# Designing a minibinder against a TusA family sulfurtransferase

The target, a TusA family sulfurtransferase from Planctomycetales: MTSETLDCQGMSCPMPIVEITKKVKSMESGQTLEVLATDLAFKLDVEAWSRRTGNELMSFDDGEIKKAIIQIT

The starting binder, 86 residues long: EEEEEEEEEVVELFRIVAELARMKNPSEDIIDAYGEVIDFIYDDGDEYLDRLEEALERFKRRNPGLAERVEEALRILRKIKEIRSQ

A model of the two together, with the target as the first chain:
Amino acid sequence: MTSETLDCQGMSCPMPIVEITKKVKSMESGQTLEVLATDLAFKLDVEAWSRRTGNELMSFDDGEIKKAIIQIT
Amino acid sequence: EEEEEEEEEVVELFRIVAELARMKNPSEDIIDAYGEVIDFIYDDGDEYLDRLEEALERFKRRNPGLAERVEEALRILRKIKEIRSQ
């Protein structure tokens, strides 16, 4: 499985979502993207983003460093 | 240049809408607006800006104590529309 990583640590809302959107546009359906973030709003933002865009949020690890796995659809 | 100016305005618009959507007990209107700005960033469609404007106007009418902050968002939104119409 081909995967890519996007590091958004230290970014504040809405910059992680802006960066995810830019990155996804260069990816193909079926690929996965791991996103790292520290912004406290990131979980809410990425969940909303997934629902609106149709790209699937496969998992979310809500630790000190937040990790989202997104599958491009 | 125009595309950098539009991006800066979109980022600020998103910031304001997301801030309002995270307030305690967010109304359906601001939740709708939040979704529309996400749709706009992702799909780049003028229809999302129109729906976003409608949602923000409803939110402003129903939340007069927030009118100044919502007007900031509306001014940015109108600026984005002007940039795109050129």
């Amino acid at each position: 499985m081909t995967s890519e990583t996007l590091d958004c640590q230290g970014m504040s809302c809405p910059m992680p979502i802006v960066e995810i959107t830019k990155k996804v546009k260069s990816m193909e359906s079926g690929q996965t993207l791991e996103v790292l973030a520290t912004d406290l709003a990131f979980k809410l933002d990425v969940e909303a983003w997934s629902r609106r865009t149709g790209n699937e949020l496969m998992s979310f690890d809500d630790g000190e460093i937040k990790k989202a796995i997104i599958q491009i659809t | 240049e125009e595309e950098e100016e539009e991006e800066e305005e979109v980022v600020e618009l998103f910031r304001i809408v997301a801030e309002l959507a995270r307030m305690k007990n967010p109304s359906e209107d601001i939740i709708d607006a939040y979704g529309e700005v996400i749709d706009f960033i992702y799909d780049d469609g003028d229809e999302y800006l129109d729906r976003l404007e409608e949602a923000l106007e409803r939110f402003k009418r129903r939340n007069p104590g927030l009118a100044e902050r919502v007007e900031e968002a509306l001014r940015i939104l109108r600026k984005i529309k002007e940039i795109r119409s050129q």

The site is mostly helical. The target's C13, P14, M15, I17 and V18 form a largely nonpolar patch, which continues across A48 and W49. Around it lie the target's acidic D45, basic K22, K25 and R52, and polar T21, T53 and N55.

The binder meets this surface with two helices. Helix 1 presents E7, V11, F14, R15 and R22, while helix 2 presents Y34, G35, I38, D39, I41 and Y42.

All structures and shifts in binding here are computed predictions, unconfirmed by measurement. Each design makes changes to the current lead, the best binder so far, and is compared with it.

## Helix 2 and the target surface around R52

The first design, E36F/I38E, is predicted to lose heavily to the starting binder. The binder's I38 rests against the target's A48, W49 and R52, whereas E36 only grazes R52. After the changes, the binder cannot be placed reliably on the target. Burying a carboxylate among nonpolar groups is a plausible cause, though the two changes are not separated.

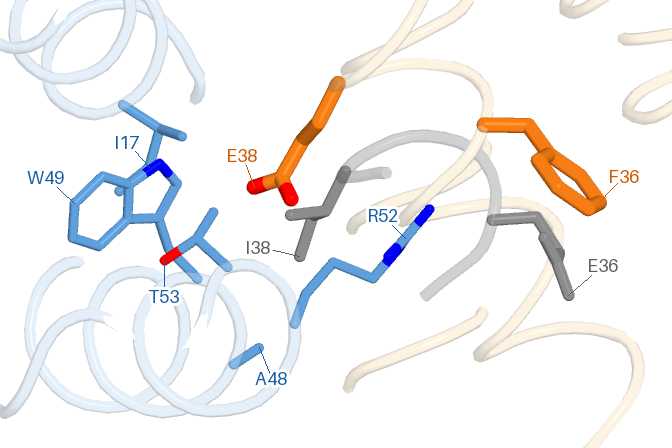
I38E and E36F near the target's A48, W49 and R52, with old side chains in gray, new ones in orange and target residues in blue. The close-ups each come from a single predicted structure, whose polar contacts are dashed; only those that persist from model to model count as bonds in the text.

With Y42R, the modelled grip on the target loosens. The tyrosine lies against the target's W49 and T53 and hydrogen bonds to N55. Arginine trades all of this for a backbone hydrogen bond with the target's K25, and the binder's Y34 and I38 lose contacts too. The aromatic ring probably helps seat helix 2.

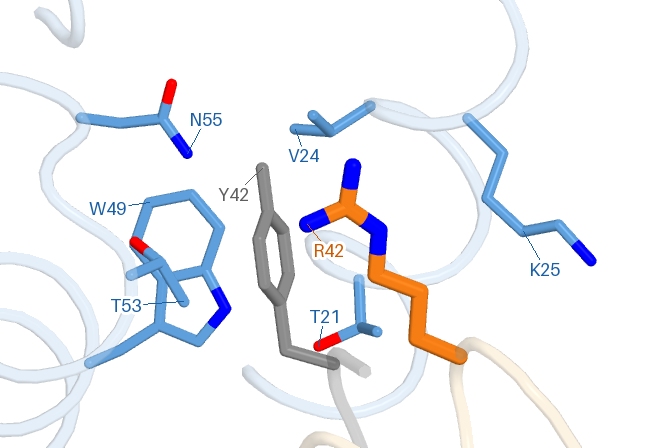
Y42R among the target's K25, W49, T53 and N55.

E36K makes for an essentially unchanged binder in the prediction. It puts a positive charge near the target's R52, which the glutamate hardly reached. Like charges repel, but a flexible side chain at the rim can presumably keep that cost low.

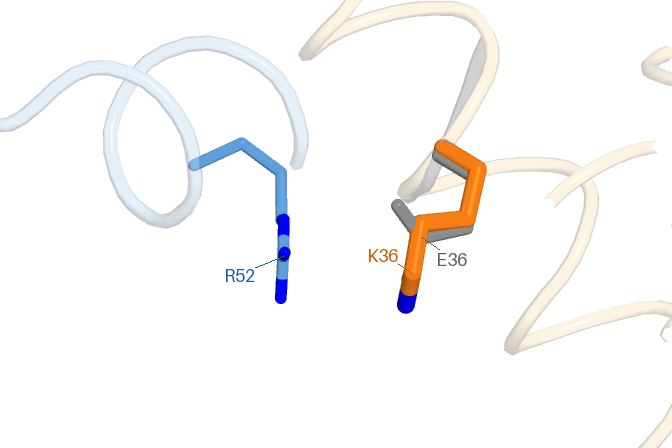
E36K beside the target's R52.

Set beside the current lead, Y34E/G35S is computed to be far weaker. The binder's Y34 hydrogen bonds to the target's D45 and touches A48; glutamate gives up both and brings acid close to acid. Serine at 35 touches the target's R52, but glycine's backbone hydrogen bond to it is gone, as are contacts elsewhere on both helices. Repulsion from D45 may contribute, although either change could be costly.

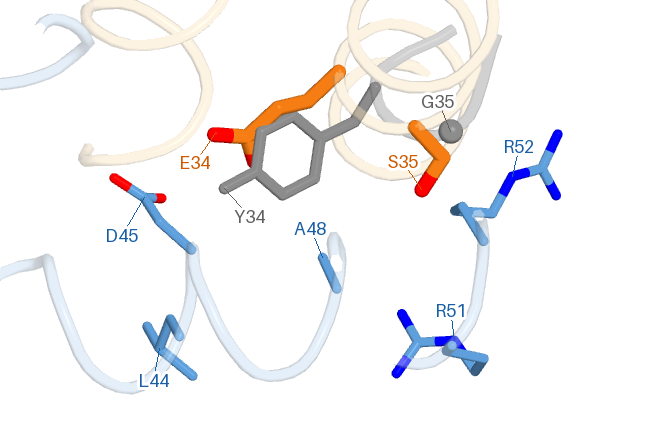
Y34E and G35S with the target's D45, A48 and R52.

If the binder undergoes F14Y/G35E/D39Q, its complex is expected to form far less readily. The new Y14 leaves the target's I17 for C13 and D45, hydrogen bonding to the latter. E35 forms salt bridges with the target's R51 and R52 in place of the backbone hydrogen bond, and Q39 reduces a salt bridge with R52 to a hydrogen bond. These contacts do not readily explain so large a loss, though this design and the previous one both replace G35.

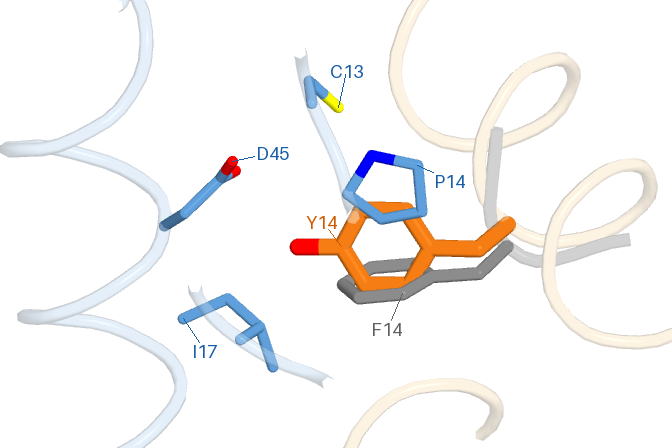
F14Y with the target's C13, P14, I17 and D45.

## Along both binder helices

Against the current lead, E7D/V11L likely ties on predicted binding. The shorter aspartate loses the salt bridge to the target's K22, while leucine touches the target's P14 and M15 just as valine does. That salt bridge may be worth little, unless leucine compensates for it.

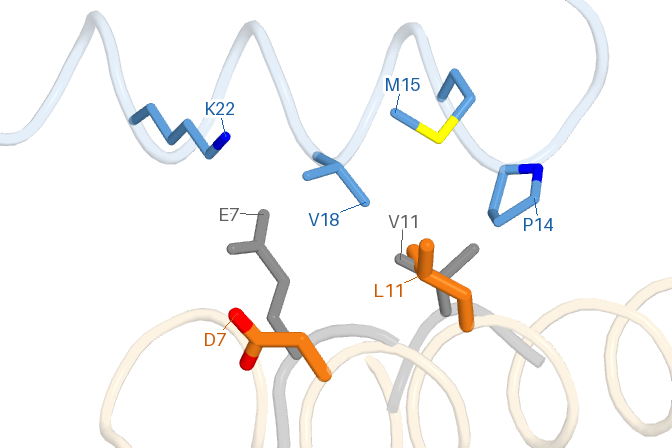
V11L and E7D with the target's P14, M15, V18 and K22.

The computed grip of the F14L/E36D/I41M design neither tightens nor loosens appreciably. L14 keeps the target's P14 but lets go of I17, D36 gains a salt bridge to the target's R52, and M41 keeps the backbone hydrogen bond with the target's K25 but leaves T21. The binder's V11 and R22 also shed contacts. A tie like this can conceal opposing effects.

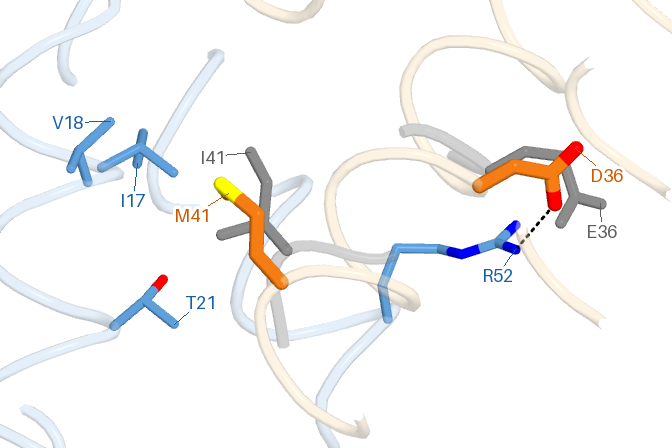
I41M and E36D with the target's I17, V18, T21 and R52.

E6L yields a binder predicted to be about as good as the current lead. Neither side chain makes lasting contact with the target, so the added hydrophobicity apparently has nothing to act on. A new contact between the binder's Y34 and the target's D45 brings no evident benefit.

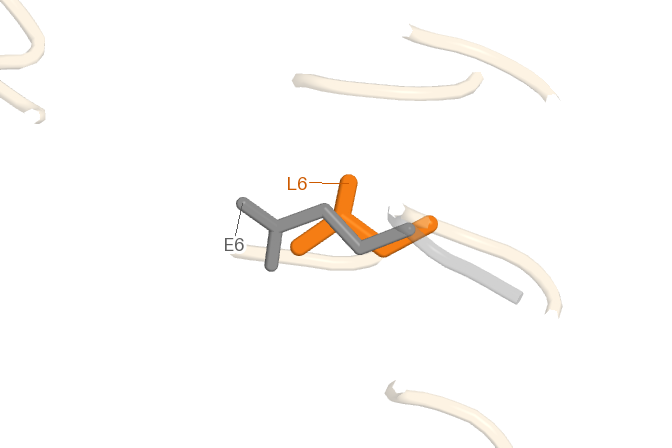
E6L on the binder, with no target residue near enough to draw.

I38F/D39Y, compared with the current lead, is predicted to be far weaker. No dependable bound arrangement emerges. The binder gives up both isoleucine's fit against the target's A48, W49 and R52 and aspartate's salt bridge to R52. Two aromatic rings may be too bulky here, but neither can be blamed alone.

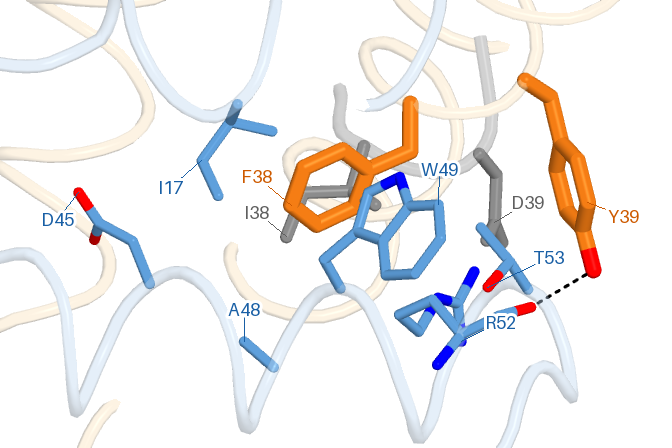
I38F and D39Y facing the target's A48, W49 and R52.

## The target patch around P14 and I17

With F14L alone, the complex is expected to form more readily, and this design replaces the starting binder as the current lead. Leucine stays on the target's P14 and loses I17, while the binder's V11 leaves the target's P14 and M15. Lost contacts do not explain a gain; perhaps the smaller side chain fits with less strain. The earlier tie suggests that E36D/I41M, as a pair, offset this benefit.

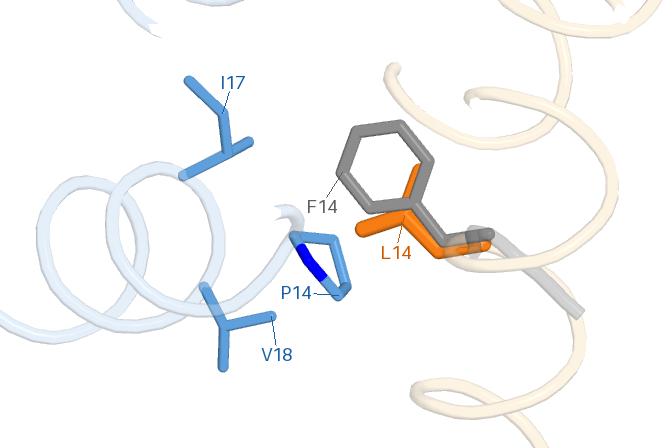
F14L with the target's P14, I17 and V18.

Against this new lead, R22H/I41M likely wins on predicted binding, and both changes are carried forward. In the F14L design, the binder's R22 touches the target's C13 and A41; histidine keeps C13 and hydrogen bonds to D45. Methionine retains isoleucine's contacts with the target's T21 and K25 and adds V18. The binder's L14, Y34 and I38 all close in on the target's I17. Better nonpolar packing and the new hydrogen bond could both help, so the credit belongs to the pair.

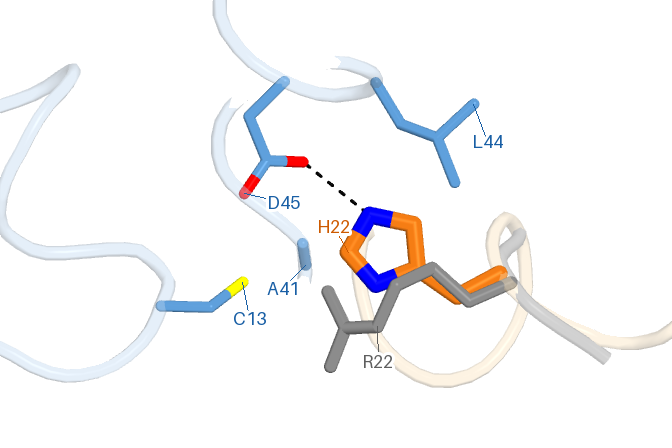
R22H with the target's C13, A41, L44 and D45.

With L14K/A18V/Y42T, the modelled grip loosens greatly, and the binder shifts on the site. K14 brings a charge to the nonpolar patch and loses the target's I17, while the binder's new V18 presses on the target's C13 and P14. T42 abandons the target's W49, T53 and N55 for T21 and K22, and the binder's E7 loses its salt bridge. Any of the changes could drive the shift, though the result echoes Y42R.

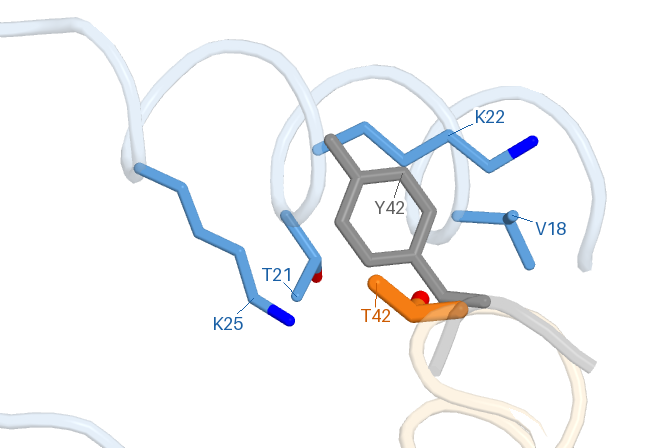
Y42T with the target's V18, T21, K22 and K25, the old binder overlaid on the new pose.

L14M makes for a binder of about the same predicted strength and is not kept. Methionine covers the target's P14 and I17 as leucine does, although the binder's Y34 and I38 slip off I17. The position seems to accept either of these medium-sized nonpolar side chains.

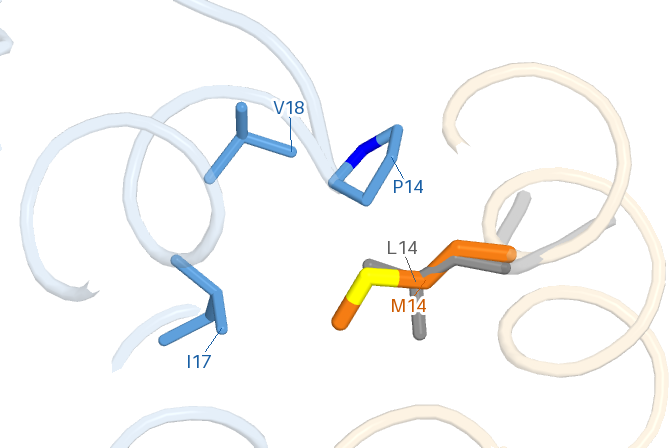
L14M with the target's P14, I17 and V18.

## The target's D45 and the edges of the site

Next to the current lead, E1S/V11I/Y34F is computed to be stronger, and all three changes are carried forward. Binder position 1 has no lasting target contact before or after. Isoleucine at 11 adds the target's M15 to the V18 contact that valine now makes. Phenylalanine at 34 keeps the target's I17 and A48 and rests against D45 without a hydrogen bond. The tyrosine hydroxyl thus appears dispensable, and the gain may come from nonpolar packing at either position.

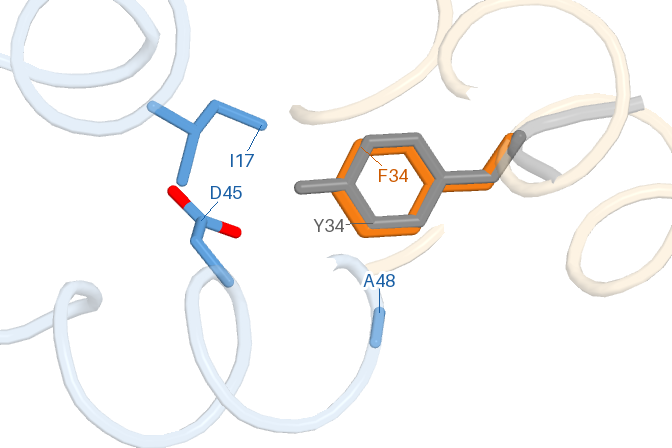
Y34F with the target's I17, D45 and A48.

After R15Y/D39E/Y42H, the complex is expected to form about as readily, so the current lead stands. Y15 lies on the target's P14 as arginine does, and E39 preserves the salt bridge to the target's R52. H42 keeps the target's T53 but loses W49 and N55, and the binder's L14, F34 and I38 leave the target's I17. Histidine's ring may be a passable substitute for tyrosine's, unless the other changes mask a cost.

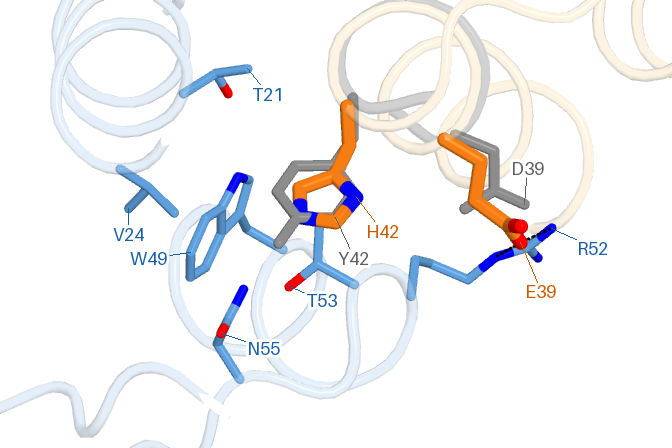
Y42H and D39E with the target's W49, R52, T53 and N55.

R15Y alone is predicted to tie with the current lead and is not kept. Contact with the target's P14 persists, while the binder's M41 draws away from the target's V18 and T21. The proline seems to accept an aromatic ring about as well as arginine's long side chain.

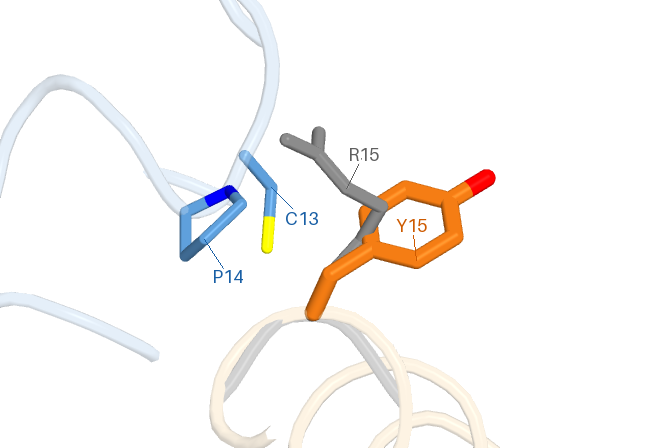
R15Y beside the target's C13 and P14.

## The whole interface

The best design carries E1S/V11I/F14L/R22H/Y34F/I41M. It is predicted to bind far better than the start, with a confidently modelled interface.

Its sequence: SEEEEEEEEVIELLRIVAELAHMKNPSEDIIDAFGEVIDFMYDDGDEYLDRLEEALERFKRRNPGLAERVEEALRILRKIKEIRSQ

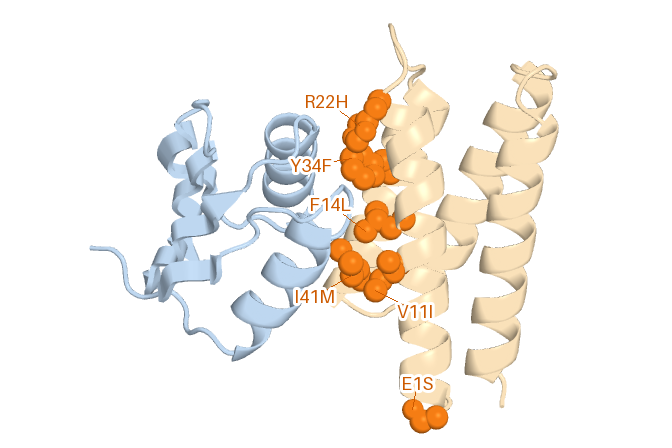
The final complex, with the target in pale blue, the binder in pale orange and side chains that differ from the start as orange spheres.

The predictions favor nonpolar cover for the target's P14, M15, I17 and V18. On the binder, that means leucine or methionine at 14, supported by I11, F34 and M41, which were each adopted alongside other changes. Isoleucine at 38 spans the target's I17, A48, W49 and R52, and a ring at 42 suits the surface around the target's T53.

Around this core, the favored designs pair the binder's H22 with the target's D45, and meet the target's R52 with glycine at 35 and an acid at 39. Binder positions 6, 7, 15 and 36 appear more tolerant. The predictions argue against arginine at 42 and, on the evidence of combined changes only, against charge at 14, 34 or 38, replacing G35, aromatic bulk at 38 and 39, and threonine at 42.